Student: How does an antibody grip a site that mixes exposed charges with small greasy patches? The target is an ArsR/SmtB family metalloregulator, a transcription factor from a Pseudomonadota bacterium.

Target: MELITRTPAPPALEELVKALDSKLMKAFTDPARTQILKVLMLNGRADITTIAAQLPQDRSVISRHLNLMAEAGILVTEKETRHRYYTINCAAFLHEFEEIVANLKECMATCCPP

Starting Fv: VH: QVQLVQSGAEVKKPGSSVKVSCKASGGRISLLRISWVRQAPGQGLEWMGWIHDILESSNYAQKFQGRVIITADESSNTAYMELNSLKSEDTAVYYCAKVLEPDLNKRYGTGAFAFDIWGQGTMVTVSS VL: DIVLTQTPLSLPVSLGDQASISCRSSQSLLDPDGNTFLHWYLQKPGQSPKLLIYKVSNRYSGVPDRFSGSGSGTDFTLKISRVEAEDLGVYFCSQFNSSKTYTFGAGTKLELK

This is the structural model for those sequences.
């Protein structure tokens, strides 16, 4: 008869569950924000005119998403002369995914049994 | 370097449709913005529309809205322009062209929306 | 729609001449973010157009420095400092605007006297 040993869920599992609700992960569920991210990945950075020109939404819709994504820390803005440029906050992306990977590795035996 | 090679010349009757292909090499069609421009004999250039497959982004000139369908097929690395309900005034050379990408080696590359690489053109003749 | 008016429609030259081609738009091409998407192309007989100048004054890769573009607002100019035989053909200006549409000028034919 094998001993049944159960450990409490590790704190890493709680962090993985919470990561699904992060502002970054929620941006991936919005089609307009996903399209904006694709433009910025392909262009490196862009102003509102350049982003809106490449997407089907009206300029006002794109501007609203850009402002909200910048407030959320998903995007970074830069001003050069009269131009306002948007870029992806790569540090925030890297940090979020490194936390997910670290937490997943910590709870492998609990989350993904053999 | 990207190259665009188009399908051969076509002769069509009024009321029919034509589908011109534009095959890319040296790049992935799904990552490029491909524009279609036509030129009637002895005339200037007329923009028809464009597509960017990954961005799920297409736009047509108002004159062609409802008659033109621009598509891209990643598996064949080919863009297509289909023009329906052909009329004699649709007789033209049809070009595909790639939109100039931002220079990512410069810190602040920006879109220009110019056409830097053009296909060789496809003559479409519409006659009775 | 924005109309581009090119002048002259035909420009006879001798090799070595300076040439100047005008493109005027029906409204300002300065967008809210400070861009001006005004471009110049050359089409030689029997060939596809080739990009010369983008965004008013930027020479495309491989374009000789005898080509220069200038202008702002509604008035734009392409200059060729010393015309060579390979420069003969039809020159088009084009614009892209916030309505996500392109228009082209009617063209200027650069030809030998």
């Amino acid at each position: 008869m094998e001993l049944i040993t159960r450990t409490p869920a590790p704190p890493a599992l709680e962090e993985l569950v919470k990561a699904l609700d992060s502002k970054l992960m929620k941006a991936f569920t919005d089609p307009a924000r996903t399209q904006i991210l694709k433009v910025l990945m392909l262009n490196g950075r862009a102003d509102i005119t350049t982003i809106a020109a490449q997407l089907p939404q009206d300029r006002s819709v794109i501007s609203r998403h850009l402002n909200l994504m910048a407030e959320a820390g998903i995007l970074v803005t830069e001003k050069e002369t009269r131009h306002r440029y948007y870029t992806i906050n790569c540090a925030a992306f890297l940090h979020e995914f490194e936390e997910i990977v670290a937490n997943l590795k910590e709870c492998m035996a609990t989350c993904c049994p053999p | 370097q990207v190259q665009l090679v188009q399908s051969g010349a076509e002769v069509k009757k009024p009321g029919s449709s034509v589908k011109v292909s534009c095959k890319a090499s040296g790049g992935r069609i799904s990552l490029l913005r491909i524009s279609w421009v036509r030129q009637a004999p002895g005339q200037g250039l007329e923009w028809m529309g464009w597509i960017h497959d990954i961005l799920e982004s297409s736009n047509y000139a108002q004159k062609f809205q409802g008659r033109v369908i621009i598509t891209a097929d990643e598996s064949s690395n080919t863009a297509y322009m289909e023009l329906n309900s052909l009329k004699s005034e649709d007789t033209a050379v049809y070009y595909c062209a790639k939109v100039l990408e931002p220079d990512l080696n410069k810190r602040y590359g920006t879109g220009a929306f110019a056409f830097d690489i053009w296909g060789q053109g496809t003559m479409v003749t519409v006659s009775s | 729609d924005i109309v581009l008016t090119q002048t002259p429609l035909s420009l006879p030259v001798s090799l070595g001449d300076q040439a100047s081609i005008s493109c005027r738009s029906s409204q300002s091409l300065l967008d809210p973010d400070g861009n001006t998407f005004l471009h110049w192309y050359l089409q030689k007989p029997g060939q596809s157009p080739k990009l010369l100048i983008y965004k008013v004054s930027n020479r495309y890769s491989g374009v000789p420095d005898r080509f220069s573009g200038s202008g702002s607002g509604t008035d734009f100019t392409l200059k060729i400092s010393r015309v060579e035989a390979e420069d003969l053909g039809v020159y088009f200006c084009s614009q892209f605007n916030s309505s996500k549409t392109y228009t082209f000028g009617a063209g200027t034919k650069l030809e030998l006297k």

Tutor: It must satisfy polar groups while covering nonpolar ones. All structures and binding changes here are predictions, not measurements. Numbering is sequential along each chain; binder residues carry VH or VL, and unlabelled ones are the target's. Each step modifies the parent sequence, the best so far.

Student: With VH F113L and VL D33Y, is predicted binding tighter than the starting design's?

Tutor: No, far weaker, with no reliable pose. VH Phe113 rests on Thr50, Ala53 and Gln54, while VL Asp33 pairs with Arg59. Leucine offers less surface, and tyrosine lacks the charge; either could matter.

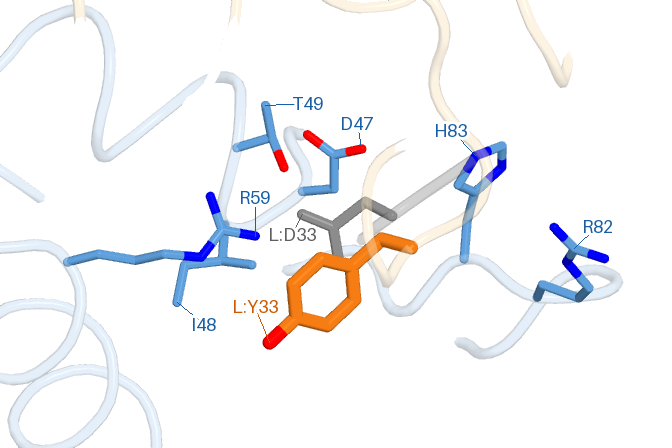
VL D33Y near Thr49 and Arg59, with the old side chain gray, the new orange and target residues blue. These views use one predicted model apiece and draw its polar contacts as dashes; the discussion ignores those that don't recur across predictions.

Student: Which is predicted to bind tighter, the parent or the VL L30E, P32D and N35Y variant?

Tutor: The variant, which becomes the parent. VL Tyr35 keeps asparagine's hydrogen bond to Asp47 and adds packing against Asp47, Thr49 and His83, plausibly the gain. Neither new acid makes steady contact, and VL Pro32's contact with Arg59 disappears.

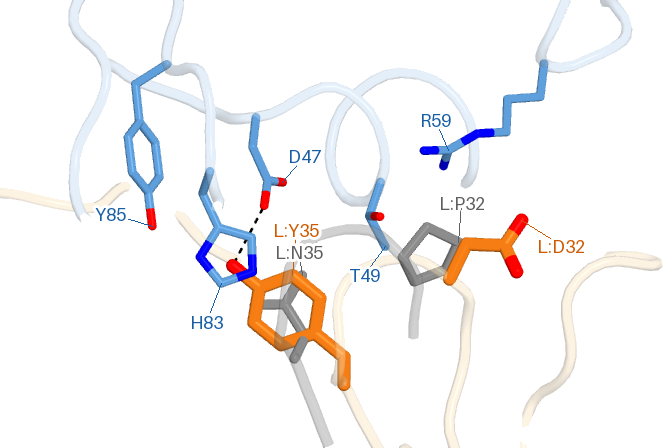
VL N35Y and P32D with Asp47, Thr49, Arg59 and His83.

Student: Do VH L55F and VL K100Q hurt predicted binding?

Tutor: Yes, badly; no convincing pose emerges. VH Leu55 nestles against Lys38, Val39 and Leu42, where a ring may fit poorly. VL Lys100 hydrogen-bonds to the backbone of Ala52, Leu55 and Gln57, which neutral glutamine may not manage.

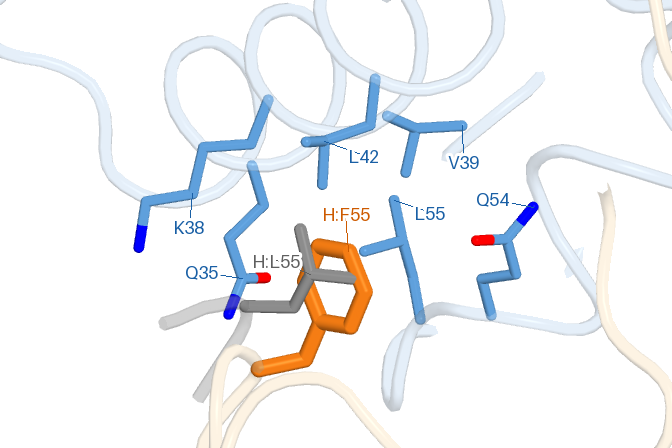
VH L55F near Lys38, Val39 and Leu42.

Student: Do VH S57K, Y108T and T110L weaken or strengthen modelled binding?

Tutor: They weaken it greatly, leaving the pose uncertain. The changes remove VH Ser57's hydroxyl, which bonds to Gln54's backbone, and VH Tyr108's ring, which covers Glu80 and Tyr85. VH Thr110 only grazes Thr50.

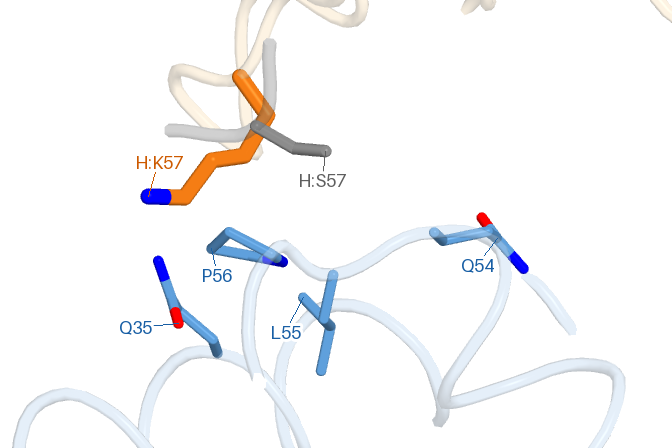
VH S57K near Gln54 and Pro56.

Student: How does VH L55R and L104I with VL D33T stack up?

Tutor: Far behind in prediction, without a trustworthy pose. Arginine would bring positive charge near Lys38, and threonine cannot keep the Arg59 salt bridge. Isoleucine also reshapes VH Leu104's contact with Asn43.

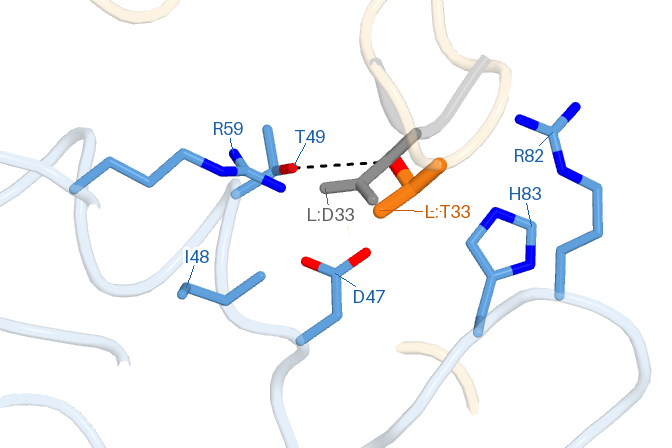
VL D33T near Thr49, Arg59 and His83.

Student: With VH E56H, VH R107E and VL Y35R, is binding expected to be poorer?

Tutor: Yes, much poorer, and no pose is dependable. VH Arg107 bridges to Glu78 and Glu80, which glutamate would probably repel. The VL Tyr35 ring goes too, while VH Glu56 has little contact to lose.

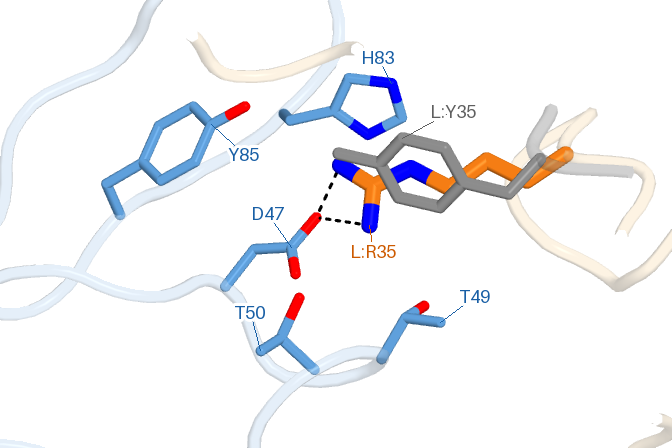
VL Y35R near Asp47, Thr49 and His83.

Student: Do VH R107K and VL D33N give tighter predicted binding?

Tutor: Yes, and both carry forward. VH Lys107 makes no steady contact, and VL Asn33 keeps the Thr49 hydrogen bond but loses the Arg59 salt bridge. Gains elsewhere may compensate: VH Pro102's backbone bonds to Asn43, VH Leu104 meets Leu42, and VL Asp31 bonds to Thr49.

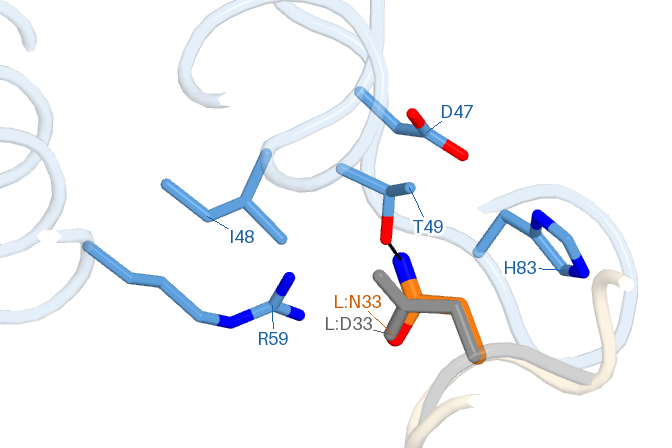
VL D33N near Thr49 and Arg59.

Student: Compare the parent with VH G111R plus VL N33D and S99D. Which binds tighter?

Tutor: The parent is predicted to. VH Arg111 reaches Thr50 and Gln54, where glycine had no steady contact, and VL Asp33 regains Arg59. But the recent Asn43 and Leu42 contacts vanish. VL Asp99 stays clear of the target.

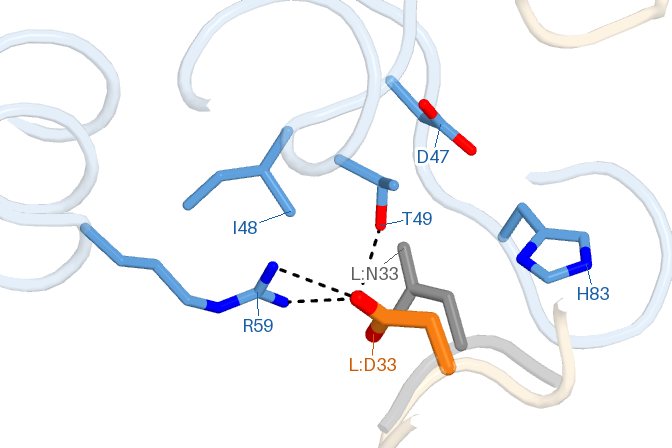
VL N33D near Asp47, Thr49 and Arg59.

Student: Do VH G111R and VL N33D alone hurt?

Tutor: Yes, predicted binding drops sharply. VH Arg111 now bonds to Asn43 and Gln54, the Arg59 bridge returns, and the same contacts vanish. VL S99D apparently softened the previous loss, though no direct contact explains how.

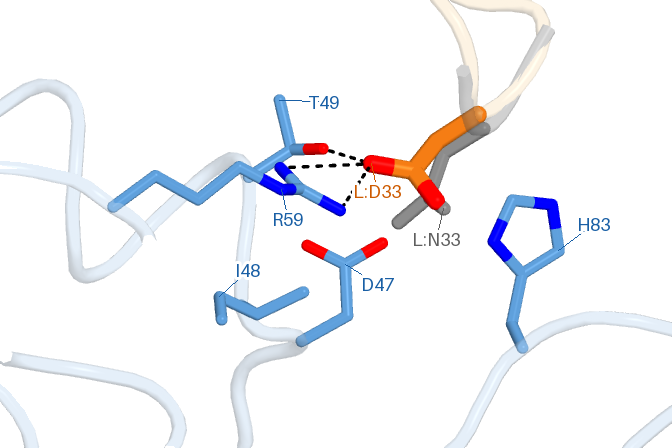
VL N33D near Thr49, Arg59 and His83.

Student: Do VH R33Q, N105D and G111R weaken or strengthen predicted binding?

Tutor: They strengthen it, giving a new parent. VH Arg111 bonds to Gln54 and, through its backbone, Thr50. VH Gln33 largely gives up arginine's hold on Gln54, and VH Trp50 packs there. Perhaps two arginines competed for that spot in the previous two steps, though VL Asp33 differed too. VH Asp105 makes no lasting contact.

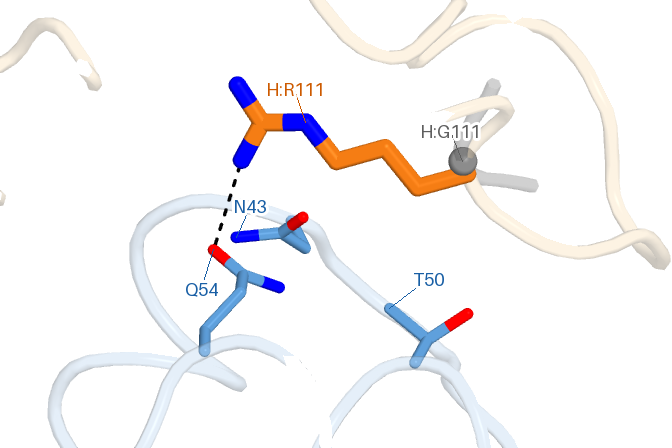
VH G111R with Asn43, Thr50 and Gln54.

Student: Where does VH S57L and P102H with VL F96V stand?

Tutor: Far behind, by prediction, with no credible pose. Leucine cannot supply VH Ser57's side-chain hydrogen bond. VH Pro102's packing on Asn43 and VL Phe96's on Ala53 are also at risk.

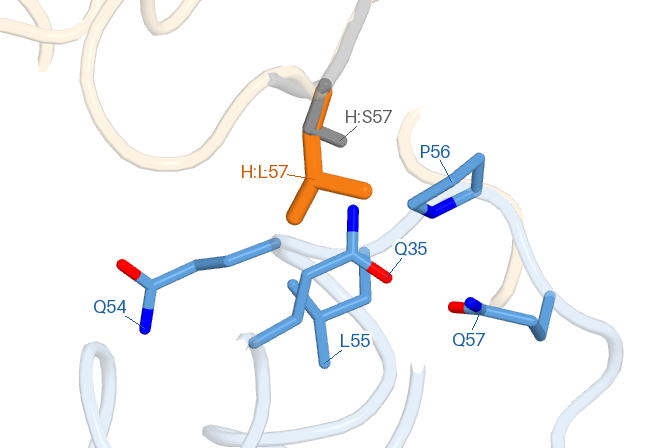
VH S57L near Gln54 and Pro56, with the variant laid onto the parent's pose.

Student: With VH L55Q, VL Y35H and VL F37L, is modelled binding poorer?

Tutor: Yes, far poorer, and the pose is unresolved. Glutamine puts a polar group by Val39 and Leu55, while smaller replacements for VL Tyr35 and VL Phe37 probably leave Thr49 less covered.

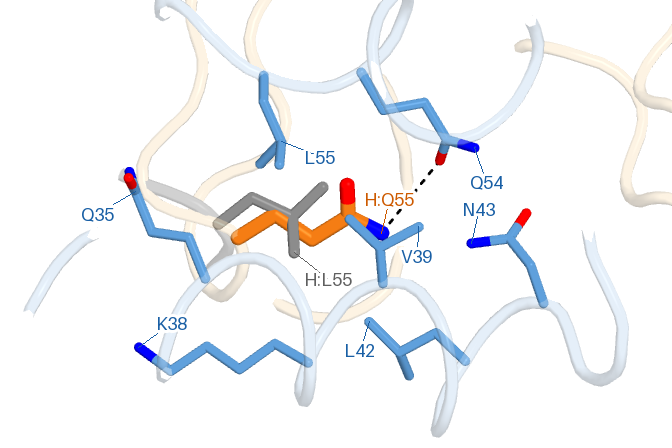
VH L55Q near Lys38, Val39 and the target's Leu55.

Student: Is the VH R111P and VL Y35N variant predicted to bind tighter?

Tutor: No, less tightly. VH Pro111 packs against Asn43 and Thr50 but loses arginine's hydrogen bonds. VL Asn35 merely brushes Asp47, surrendering tyrosine's packing and its bonds to Asp47 and Tyr85.

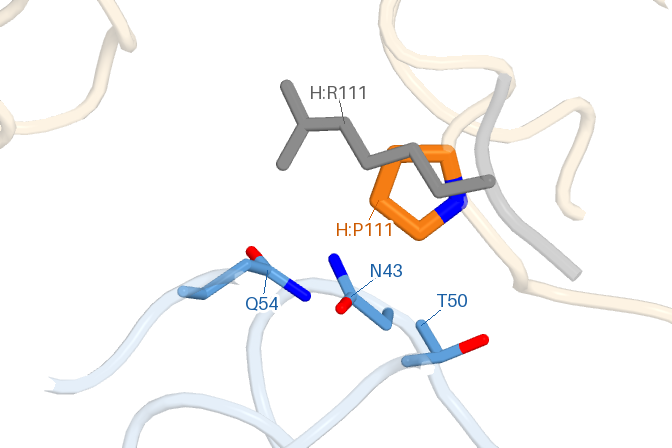
VH R111P with Asn43, Thr50 and Gln54.

Student: Which does the prediction favor, the parent or VH L31I and T110N with VL N33D?

Tutor: The variant, now the parent. VH Ile31 packs against Leu42, which leucine only skimmed. VL Asp33 trades a hydrogen bond to Arg59 for a salt bridge, losing its His83 contacts, and VH Asn110 drops threonine's bond to Thr50. Aspartate also appeared in losing steps, so context seems to matter.

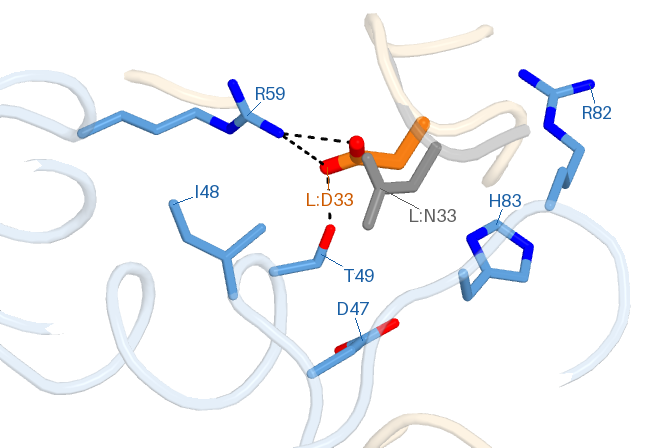
VL N33D near Thr49, Arg59 and His83.

Student: Do VH W50Y, H52K and L55I hurt predicted binding?

Tutor: Yes, severely. VH Tyr50 loses most of tryptophan's packing on Gln54, although VH Lys52 gains a bond there. VH Ile55 keeps Lys38 and Val39 but shifts from Leu55 to Gln54, and VH Ile31 leaves Leu42. New polar contacts apparently cannot repay the lost packing.

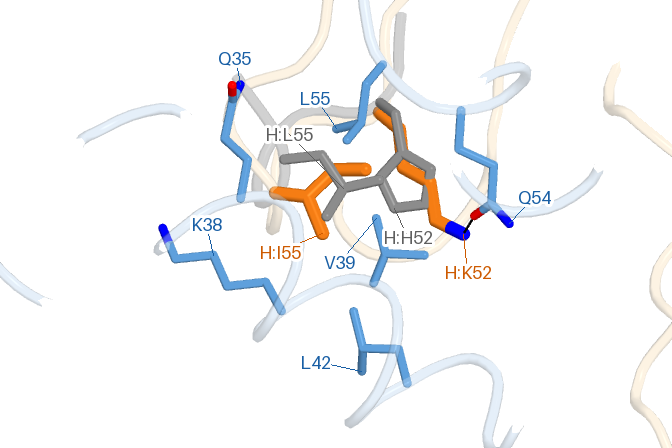
VH L55I and H52K near Lys38, Val39 and Gln54.

Student: Do VH V99T, VH Y108P and VL Y35N weaken or strengthen modelled binding?

Tutor: They weaken it. VH Pro108 makes only a backbone bond to Arg45, whereas tyrosine covered Arg45, Glu78, Glu80 and Tyr85. VH Lys107's bridge to Glu78 breaks, and VL Asn35 again makes scant contact. VH position 99 has no steady contact either way.

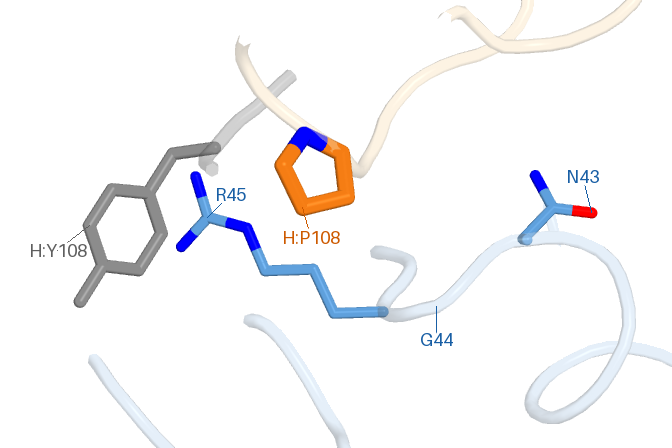
VH Y108P near Asn43 and Arg45, with the old binder laid onto the new pose.

Student: Which design is best overall?

Tutor: The current parent, with a confident pose and far better predicted binding than the start. It carries VH L31I, R33Q, N105D, R107K, T110N and G111R, plus VL L30E, P32D and N35Y.

Final Fv: VH: QVQLVQSGAEVKKPGSSVKVSCKASGGRISILQISWVRQAPGQGLEWMGWIHDILESSNYAQKFQGRVIITADESSNTAYMELNSLKSEDTAVYYCAKVLEPDLDKKYGNRAFAFDIWGQGTMVTVSS VL: DIVLTQTPLSLPVSLGDQASISCRSSQSLEDDDGYTFLHWYLQKPGQSPKLLIYKVSNRYSGVPDRFSGSGSGTDFTLKISRVEAEDLGVYFCSQFNSSKTYTFGAGTKLELK

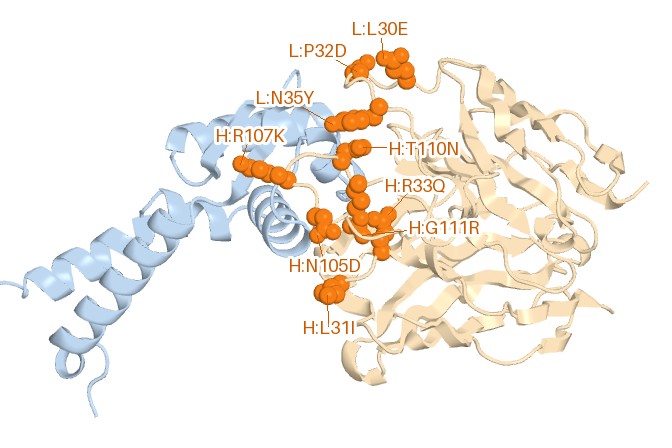
The final complex, target pale blue and binder pale orange, with side chains that differ from the start as orange spheres.

Student: What does this target want?

Tutor: Changes came in groups, so individual roles remain inferences. The predictions favor tyrosines at VL 35 over Asp47, Thr49 and His83, and at VH 108 over Glu78, Glu80 and Tyr85. On the helical surface, they favor VH Leu55 against Lys38 and Val39, VH Ile31 against Leu42, and aromatic VH Trp50, VH Phe113 and VL Phe96 around Ala53 and Gln54.

Polar partners complete the fit: aspartate or asparagine at VL 33 by Thr49 and Arg59, a positive VH 107 near Glu78, VH Ser57 and VL Lys100 for exposed backbone, and VH Arg111 at Gln54, alongside VH Gln33. The predictions argue against shrinking those rings, replacing VH Leu55, enlarging VH Ser57, or facing Glu78 and Glu80 with another acid.